Fitting a nanobody to a basic protein surface

How does a binder grip a surface crowded with positive charge? The site on this target, a bacterial AP2 domain-containing protein, mixes lysines and arginines with aromatic and aliphatic side chains. A partner has to accommodate the charged groups while fitting against the nonpolar surface between them.

Target sequence: MRFQDLSGKFYGRLTVIKRVENLNNHPAYLCQCECGKQLVVRAQSLTSGNTKSCGCLRKDNHFHIHGGKGTRLYRIWKAMKTRCYNPNFHQYKDWGGRGINVCPEWLNDFQAFYDWGMSHGYQNDLSIDRIDNDKGYSPDNCRWATAKEQAQNRRERVRV

Starting nanobody (VHH): QVQLVESGGGLVQSGDSLRLSCTASGRTFGLMFMGWYRQAPGKRRELVADISQNGSTDYADSVKGRFTISRDNTKDTVYLQMNSLKPEDTAVYYCNALDNFPFQDYWGKGTQVTVSS

A model of the two together, with the target as the first chain:
Amino acid sequence: MRFQDLSGKFYGRLTVIKRVENLNNHPAYLCQCECGKQLVVRAQSLTSGNTKSCGCLRKDNHFHIHGGKGTRLYRIWKAMKTRCYNPNFHQYKDWGGRGINVCPEWLNDFQAFYDWGMSHGYQNDLSIDRIDNDKGYSPDNCRWATAKEQAQNRRERVRV
Amino acid sequence: QVQLVESGGGLVQSGDSLRLSCTASGRTFGLMFMGWYRQAPGKRRELVADISQNGSTDYADSVKGRFTISRDNTKDTVYLQMNSLKPEDTAVYYCNALDNFPFQDYWGKGTQVTVSS
């Protein structure tokens, strides 16, 4: 049987990175999706065209993301956790230092945060905003807001 | 307003090195999450590397071990050292800053990196 190394090839939104251990006795590859997710795909699924993405091409855009590097939502998620949990962050006292935290459902589960964001009106020009500035980040206390809306909330929080 | 100016791009041979620089002005650099992104023709913009305000780094798997992001807060500059360049690294490289409050992106105009085989 002739071996075909698929490494470096493209299938839809997937880039094949390297061969990995066989999946149920079938050749399999680690792939990088353009949306930022990595996944293991059987060689036949790639070559047949049955798998062209991590699922991000689906109409509802609902799919399991792990990794998620490079998405704006992933950067917001990391930066939100820095505000709340990194005491070396320059403005930590304005968040974590005054008891602002990230809800348990989001803290260690980027997929949960991603799903909430996409279903609650995330757009590339919006920022996460806490509705009640004295409470933490949670589905019940967050919205997507423009820079103007956030600047107004900041002035109310910083009394003059 | 934050302004980002990239430099250091160019045409090089496979296996060569380049160092990209991005200098920020207009806001406190130390509060920003900085990153390098790239976009090849016909492809979506993708992460290359990012660096938090406290120096924590993250890399795309395709560049791990070859590229190094660093920052110098005294010069308001983020760097991307690119070693062992491959033709697949050919892209426009963009500097990004994510301001801390609000979370707002600022993008440079980009610098072309072309790696010939």
């Amino acid at each position: 049987m002739r071996f075909q190394d698929l490494s470096g090839k493209f299938y839809g939104r997937l880039t094949v990175i390297k061969r990995v251990e066989n999946l149920n006795n079938h050749p399999a590859y680690l792939c990088q999706c353009e949306c930022g997710k990595q996944l293991v795909v059987r060689a036949q699924s790639l070559t047949s065209g049955n798998t062209k993405s991590c699922g991000c091409l689906r109409k509802d855009n609902h799919f399991h993301i792990h990794g998620g590097k490079g998405t704006r939502l992933y950067r917001i998620w990391k930066a939100m956790k820095t505000r709340c949990y990194n005491p070396n962050f320059h403005q930590y006292k304005d968040w974590g230092g005054r008891g602002i935290n990230v809800c348990p459902e989001w803290l260690n589960d980027f997929q949960a945060f991603y799903d909430w964001g996409m279903s609650h009106g995330y757009q590339n020009d919006l920022s996460i905003d806490r509705i009640d500035n004295d409470k933490g980040y949670s589905p019940d206390n967050c919205r997507w807001a423009t820079a103007k809306e956030q600047a107004q909330n900041r002035r109310e929080r910083v009394r003059v | 307003q934050v302004q980002l100016v990239e430099s250091g791009g160019g045409l090089v041979q496979s296996g060569d090195s380049l160092r990209l620089s991005c200098t920020a002005s207009g806001r406190t650099f130390g509060l920003m999450f900085m990153g390098w992104y790239r976009q090849a023709p016909g492809k979506r913009r993708e992460l290359v590397a990012d660096i938090s305000q406290n120096g924590s780094t993250d890399y795309a798997d395709s560049v791990k071990g070859r590229f190094t992001i660093s920052r110098d807060n005294t010069k308001d500059t983020v760097y991307l050292q690119m070693n062992s360049l491959k033709p697949e690294d050919t892209a426009v490289y963009y500097c990004n800053a994510l301001d801390n409050f609000p979370f707002q992106d600022y993008w440079g105009k980009g610098t072309q990196v072309t790696v010939s085989s």

Numbering is sequential along each chain, not by an antibody scheme. All structures are computed, and the effects on binding are estimates that no experiment has tested. Each trial alters the parent sequence, meaning the best design so far.

Trial 1. What happens when the binder changes Phe33 to Trp in CDR1, Tyr59 to Asn in CDR2 and Phe101 to Leu in CDR3?

Prediction: The variant is a much poorer predicted binder. In the parent, Phe33 grazes the target's Lys78 and Ala79, Tyr59 makes a backbone hydrogen bond to its Lys69, and Phe101 rests against its Trp95 and Arg154. The variant cannot be placed reliably, and no single change can be blamed.

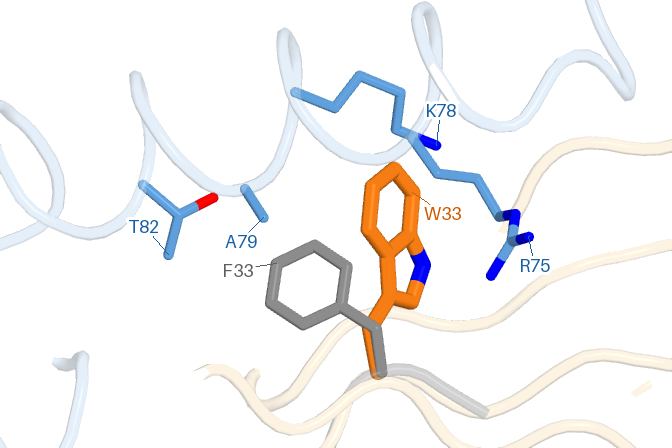
Phe33 to Trp, overlaid on the parent's pose near target Arg75, Lys78 and Ala79, with the old side chain gray, the new one orange and target residues blue. Here and below, any dashes link polar atoms that lie close in one sampled model; the text follows the consensus of the predictions, so the two can differ.

Trial 2. What about Tyr59 to Leu with Phe101 to Trp?

Prediction: Predicted affinity is much lower, with no dependable binding pose. Tryptophan keeps position 101 aromatic but may fit poorly beside target Trp95 and Arg154. Losing the Tyr59 ring could also contribute.

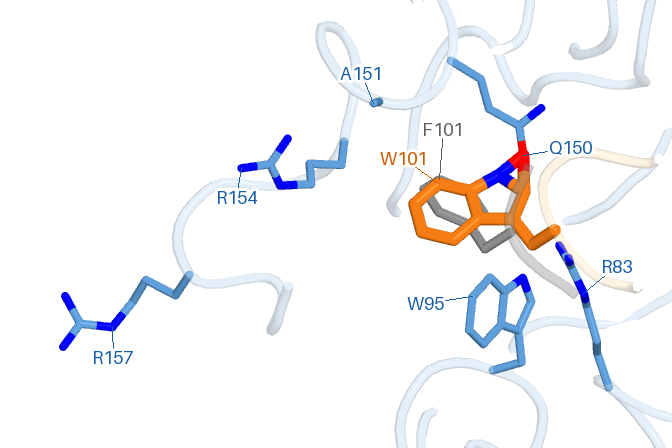
Phe101 to Trp near target Arg83, Trp95 and Arg154.

Trial 3. How does Phe103 to Leu, in CDR3, fare alone?

Prediction: It is predicted to be strongly deleterious. Phe103 nestles among target Ile76, Ala79, Arg83, Ser127 and Ile128, with backbone hydrogen bonds to Arg72 and Ser127. Leucine yields no convincing complex, suggesting that hydrophobicity without the ring's size and shape is insufficient.

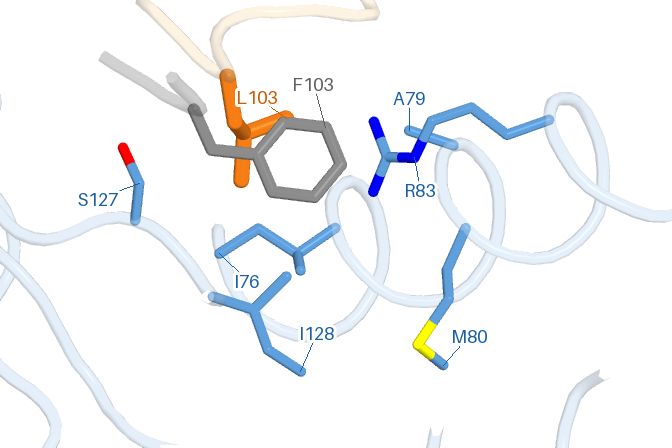
Phe103 to Leu among target Ile76, Ala79, Met80 and Ile128.

Trial 4. And Phe103 to His?

Prediction: This is also a much poorer predicted binder, and its placement is uncertain. Histidine offers a flat ring, but a smaller, more polar one, which probably suits the target's Ile76, Ala79 and Ile128 less well.

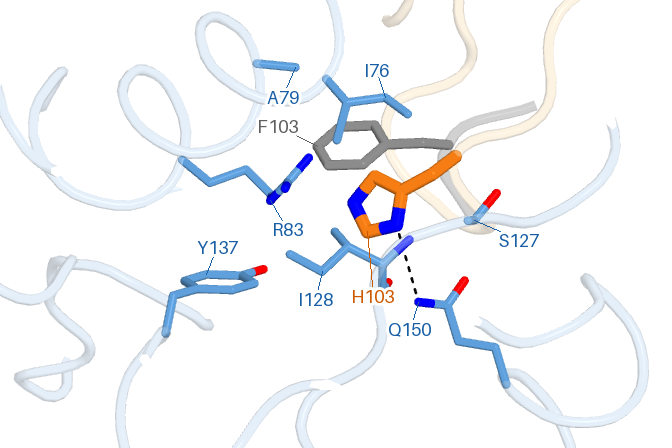
Phe103 to His among target Ile76, Ala79, Arg83 and Ile128.

Trial 5. What follows from Tyr59 to Glu with Phe101 to Leu?

Prediction: Predicted affinity is lower. Leucine removes the ring that meets target Trp95 and Arg154. Glutamate might complement target Lys69, but there is no trustworthy pose to explain why the loss is milder than in trial 1.

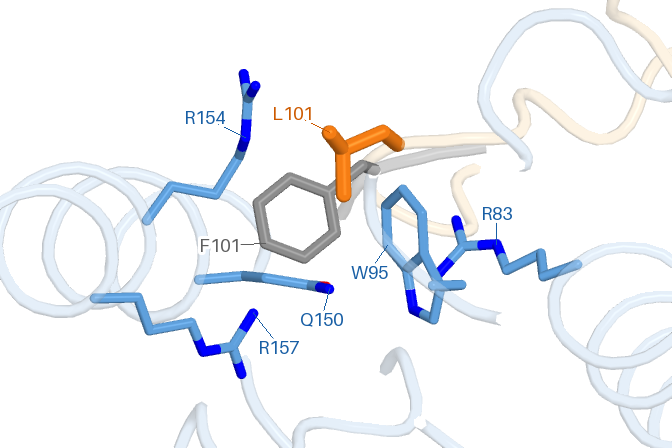
Phe101 to Leu near target Arg83, Trp95 and Arg154.

Trial 6. What if CDR3 takes Pro102 to Leu and Phe103 to Arg?

Prediction: The pair is predicted to be deleterious, and the binding mode is unresolved. The parent's proline lies against target Ala147 and Gln150 and restricts the loop's backbone. Leucine may relax that restraint, while arginine brings charge to the largely nonpolar seat of Phe103.

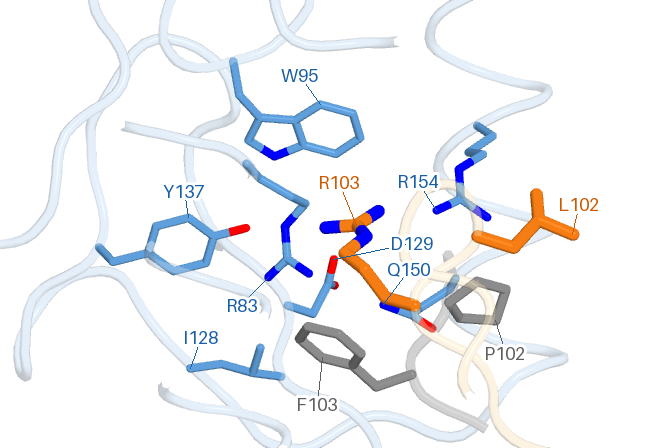
Pro102 to Leu and Phe103 to Arg near target Arg83, Ile128 and Gln150.

Trial 7. What does Phe101 to Pro do by itself?

Prediction: It makes a poorer predicted binder, without a settled pose. Proline cannot reproduce the broad aromatic face offered to target Trp95 and Arg154, and it may also distort CDR3.

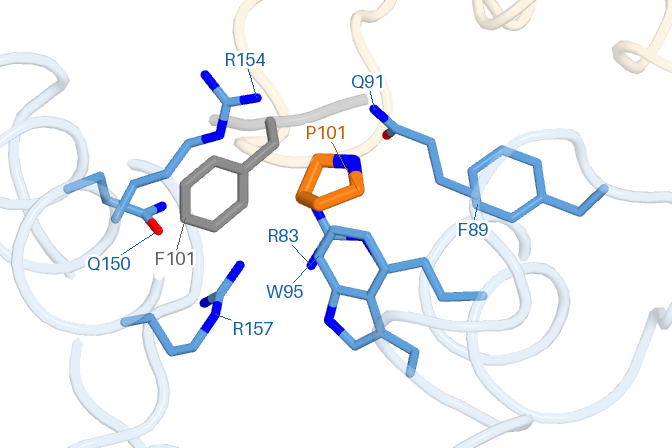
Phe101 to Pro, overlaid on the parent's pose near target Arg83, Trp95 and Arg154.

Trial 8. How does the binder respond to Asp58 to Gly in CDR2?

Prediction: Predicted affinity is far lower. Asp58 sits against target Lys69 and forms a salt bridge with it. Glycine removes the charge and loosens the backbone, either of which could explain why no reliable complex emerges.

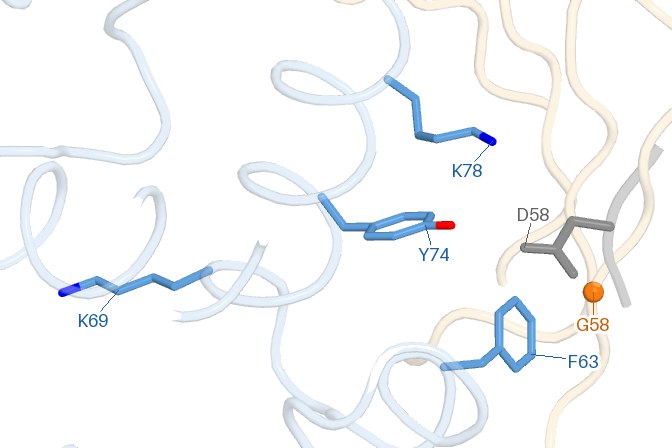
Asp58 to Gly near target Lys69, Tyr74 and Lys78.

Trial 9. What comes of Asp50 to Gln in CDR2 together with Pro102 to Trp?

Prediction: The combination is predicted to be strongly deleterious. Neutral glutamine cannot keep Asp50's salt bridge to target Lys78, and tryptophan may crowd target Ala147 and Gln150. The variant's placement is too uncertain to confirm either explanation.

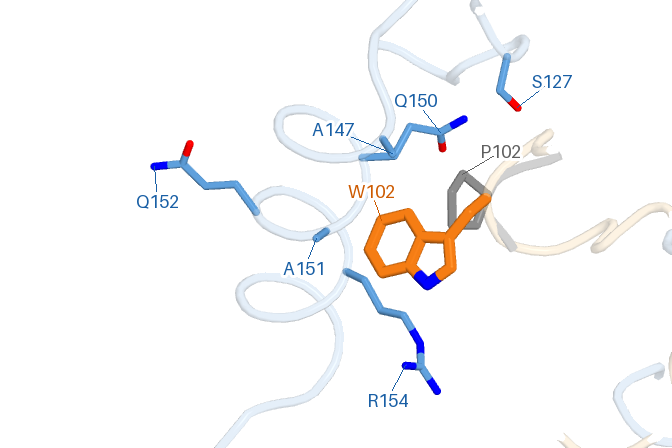
Pro102 to Trp, overlaid on the parent's pose near target Ala147, Gln150 and Arg154.

Trial 10. What about Gly30 to Arg in CDR1?

Prediction: This is a better predicted binder and becomes the parent sequence. Gly30 has no consistent target contact, whereas arginine lies against target His90 and hydrogen bonds to it. Its long reach apparently adds a useful contact despite the target's many positive charges. Elsewhere, binder Phe101 gains contact with target Gln150.

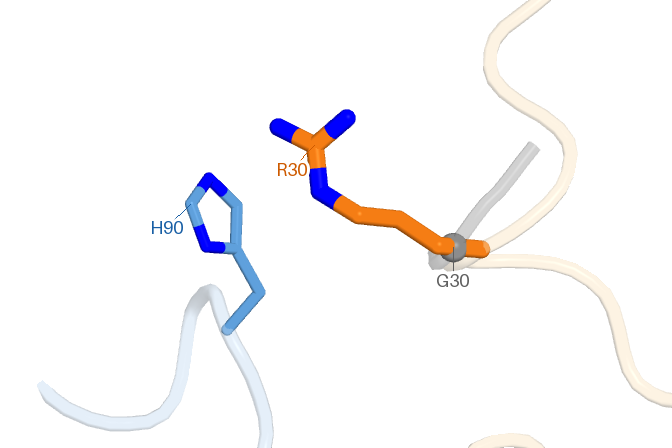
Gly30 to Arg beside target His90.

Trial 11. How do Arg27 to Lys in CDR1, with Asn100 to Ala and Phe103 to Gln in CDR3, work out?

Prediction: Predicted affinity is much lower, with no clear binding pose. Arg27 has no lasting target contact, but Asn100 hydrogen bonds to target Arg83 and Gln91 and touches Phe89. Removing its amide along with the Phe103 ring plausibly costs both polar and nonpolar contacts.

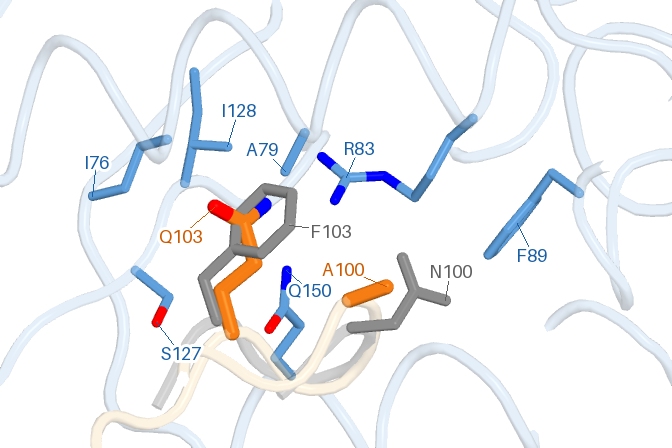
Asn100 to Ala and Phe103 to Gln near target Ile76, Arg83 and Phe89.

Trial 12. What results from Asp58 to Asn, Phe101 to Leu and Phe103 to Asp?

Prediction: The variant is a far poorer predicted binder and cannot be positioned with confidence. In this parent, Asp58 forms salt bridges with target Lys69 and Lys78, which asparagine cannot do. Both CDR3 rings also go, and aspartate is probably costly to bury beside target Ile76 and Met80.

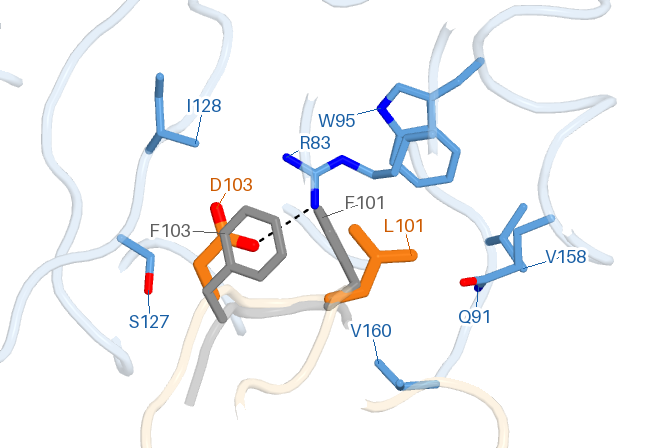
Phe101 to Leu and Phe103 to Asp near target Arg83, Trp95 and Ile128.

Trial 13. What if CDR3 carries Asn96 to Pro and Pro102 to Val?

Prediction: This is predicted to be strongly deleterious. Asn96 hydrogen bonds to target Arg75, and proline lacks its polar side chain. Adding one proline while removing another may also reshape the loop, though no dependable pose shows this.

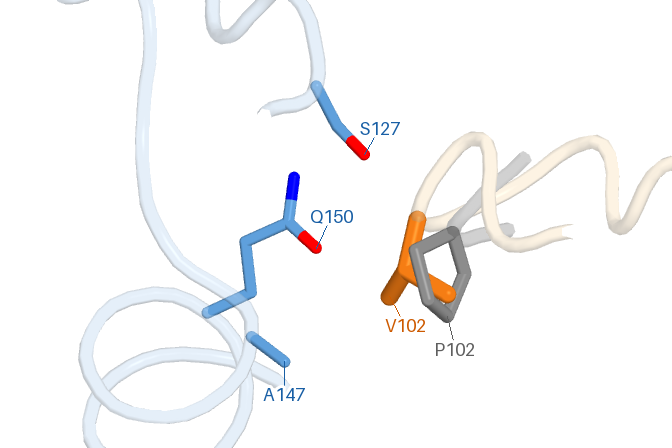
Pro102 to Val near target Ser127, Ala147 and Gln150.

Trial 14. How about Phe101 to Trp with Pro102 to Thr?

Prediction: Predicted affinity is much lower, and the complex is poorly defined. The parent's two residues lie along target Trp95, Ala147, Gln150 and Arg154. A larger ring on a freer backbone may match that surface less closely.

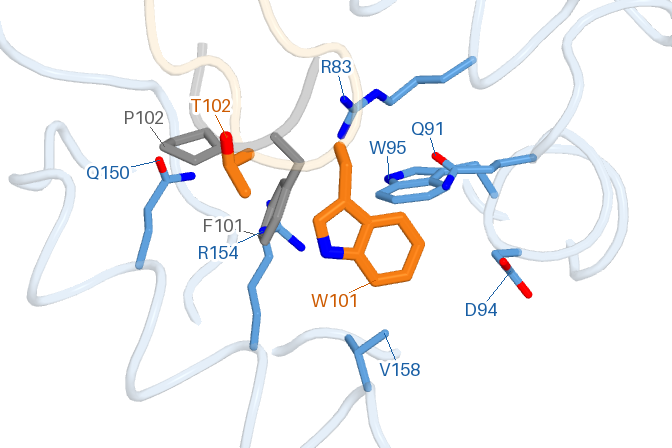
Phe101 to Trp and Pro102 to Thr near target Trp95, Gln150 and Arg154.

Trial 15. What happens with Leu31 to Asp in CDR1, Gln53 to Leu in CDR2 and Gln104 to Arg in CDR3?

Prediction: Predicted affinity is much higher, and all three changes enter the parent sequence. Leu31 lies against target Phe89, His90 and Gln91, whereas Asp31 concentrates on His90, hydrogen bonding to both its backbone and its side chain. Leu53 keeps glutamine's contact with target Phe89 and adds Thr82. Gln104 only brushes target Arg72 and Ala147, and Arg104 finds no steady partner.

The pose shifts as well. Binder Asn100 gains contact with target Ala79 and Thr82, and Phe101 with target Arg83. Binder Arg30 no longer rests on His90, and target Arg75 loses its contact with binder Phe33 and its hydrogen bond to Tyr37. A hydrogen bond acceptor beside His90 and a nonpolar group beside Phe89 plausibly help, but the credit cannot be divided.

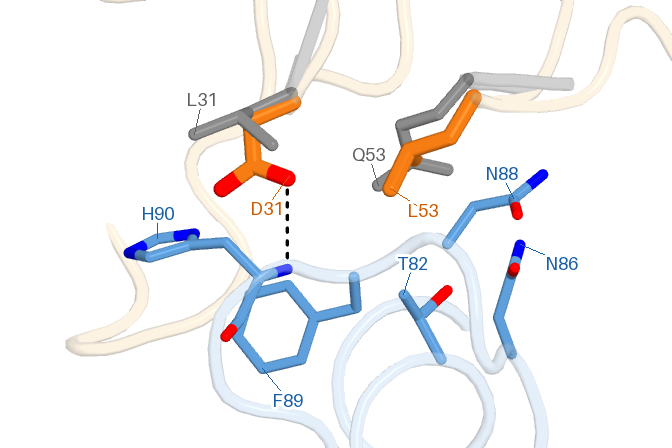
Leu31 to Asp and Gln53 to Leu near target Thr82, Phe89 and His90, with the old binder overlaid on the new pose.

Trial 16. What does Pro102 to Thr do alone?

Prediction: It is predicted to be strongly deleterious. Proline now only skims target Gln150 and Arg154, while Thr102 makes backbone hydrogen bonds to target Ser127 and Gln150. The binder also moves, regaining its Tyr37 hydrogen bond to target Arg75 and adding Phe33 contacts, but losing packing of Tyr37, Leu47 and Phe101 against target Gly70, Lys69 and Arg83, respectively. Proline's likely role in shaping the loop seems to outweigh the added hydrogen bonds.

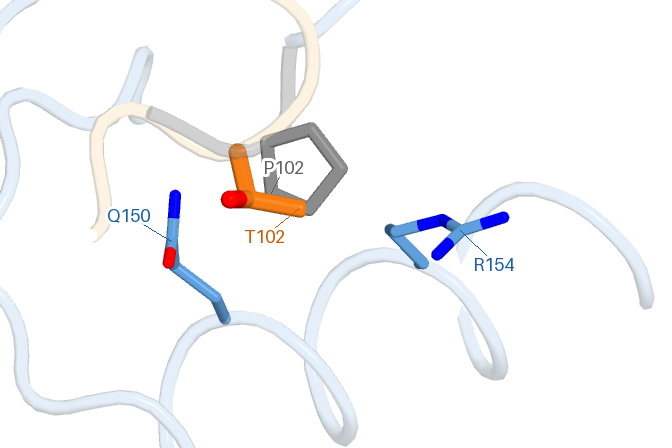
Pro102 to Thr near target Gln150 and Arg154.

Trial 17. What follows from Phe33 to Met and Met34 to Leu in CDR1?

Prediction: The pair is predicted to be beneficial and is kept. Met33 rests against target Lys78 as phenylalanine does, and neither residue at position 34 has a steady target contact. Binder Asp58 gains a hydrogen bond to target Tyr74, but contacts at the changed positions do not explain the improvement.

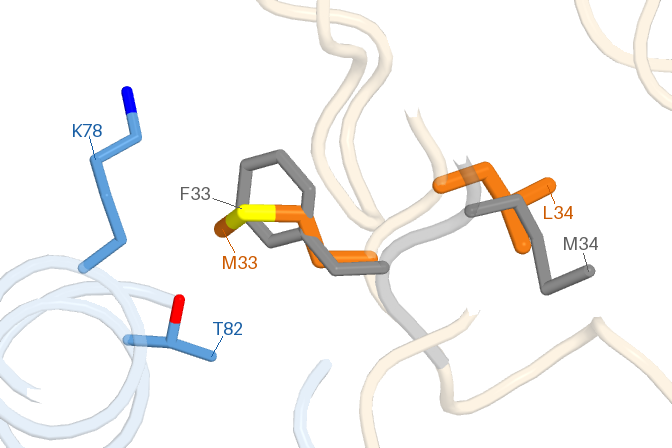
Phe33 to Met and Met34 to Leu near target Lys78 and Thr82.

The best design overall comes from trial 17 and carries Arg30, Asp31, Met33, Leu34, Leu53 and Arg104. It is a far better predicted binder than the starting nanobody, with a confidently modelled interface.

Final sequence: QVQLVESGGGLVQSGDSLRLSCTASGRTFRDMMLGWYRQAPGKRRELVADISLNGSTDYADSVKGRFTISRDNTKDTVYLQMNSLKPEDTAVYYCNALDNFPFRDYWGKGTQVTVSS

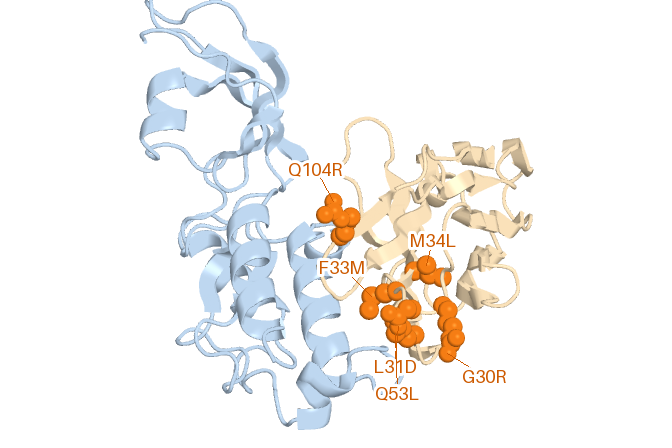
The whole final complex, with the target pale blue, the binder pale orange and side chains that differ from the start as orange spheres.

For this target, the predictions favor a CDR3 that keeps Phe101 against target Trp95 and Arg154, proline at 102, and Phe103 against target Ile76 and Ala79. Around that core, the binder's acidic Asp50, Asp58 and Asp105 pair with target Lys78, Lys69 and Arg75, respectively, although only Asp58 is tested alone. Near target His90 they favor hydrogen bonding side chains in CDR1, and near target Phe89 a nonpolar one at binder position 53, with Asp31 and Leu53 supported only as part of a combination. They disfavor removing the acids that meet the target's lysines, replacing either CDR3 phenylalanine, and giving up Pro102, even for extra hydrogen bonds.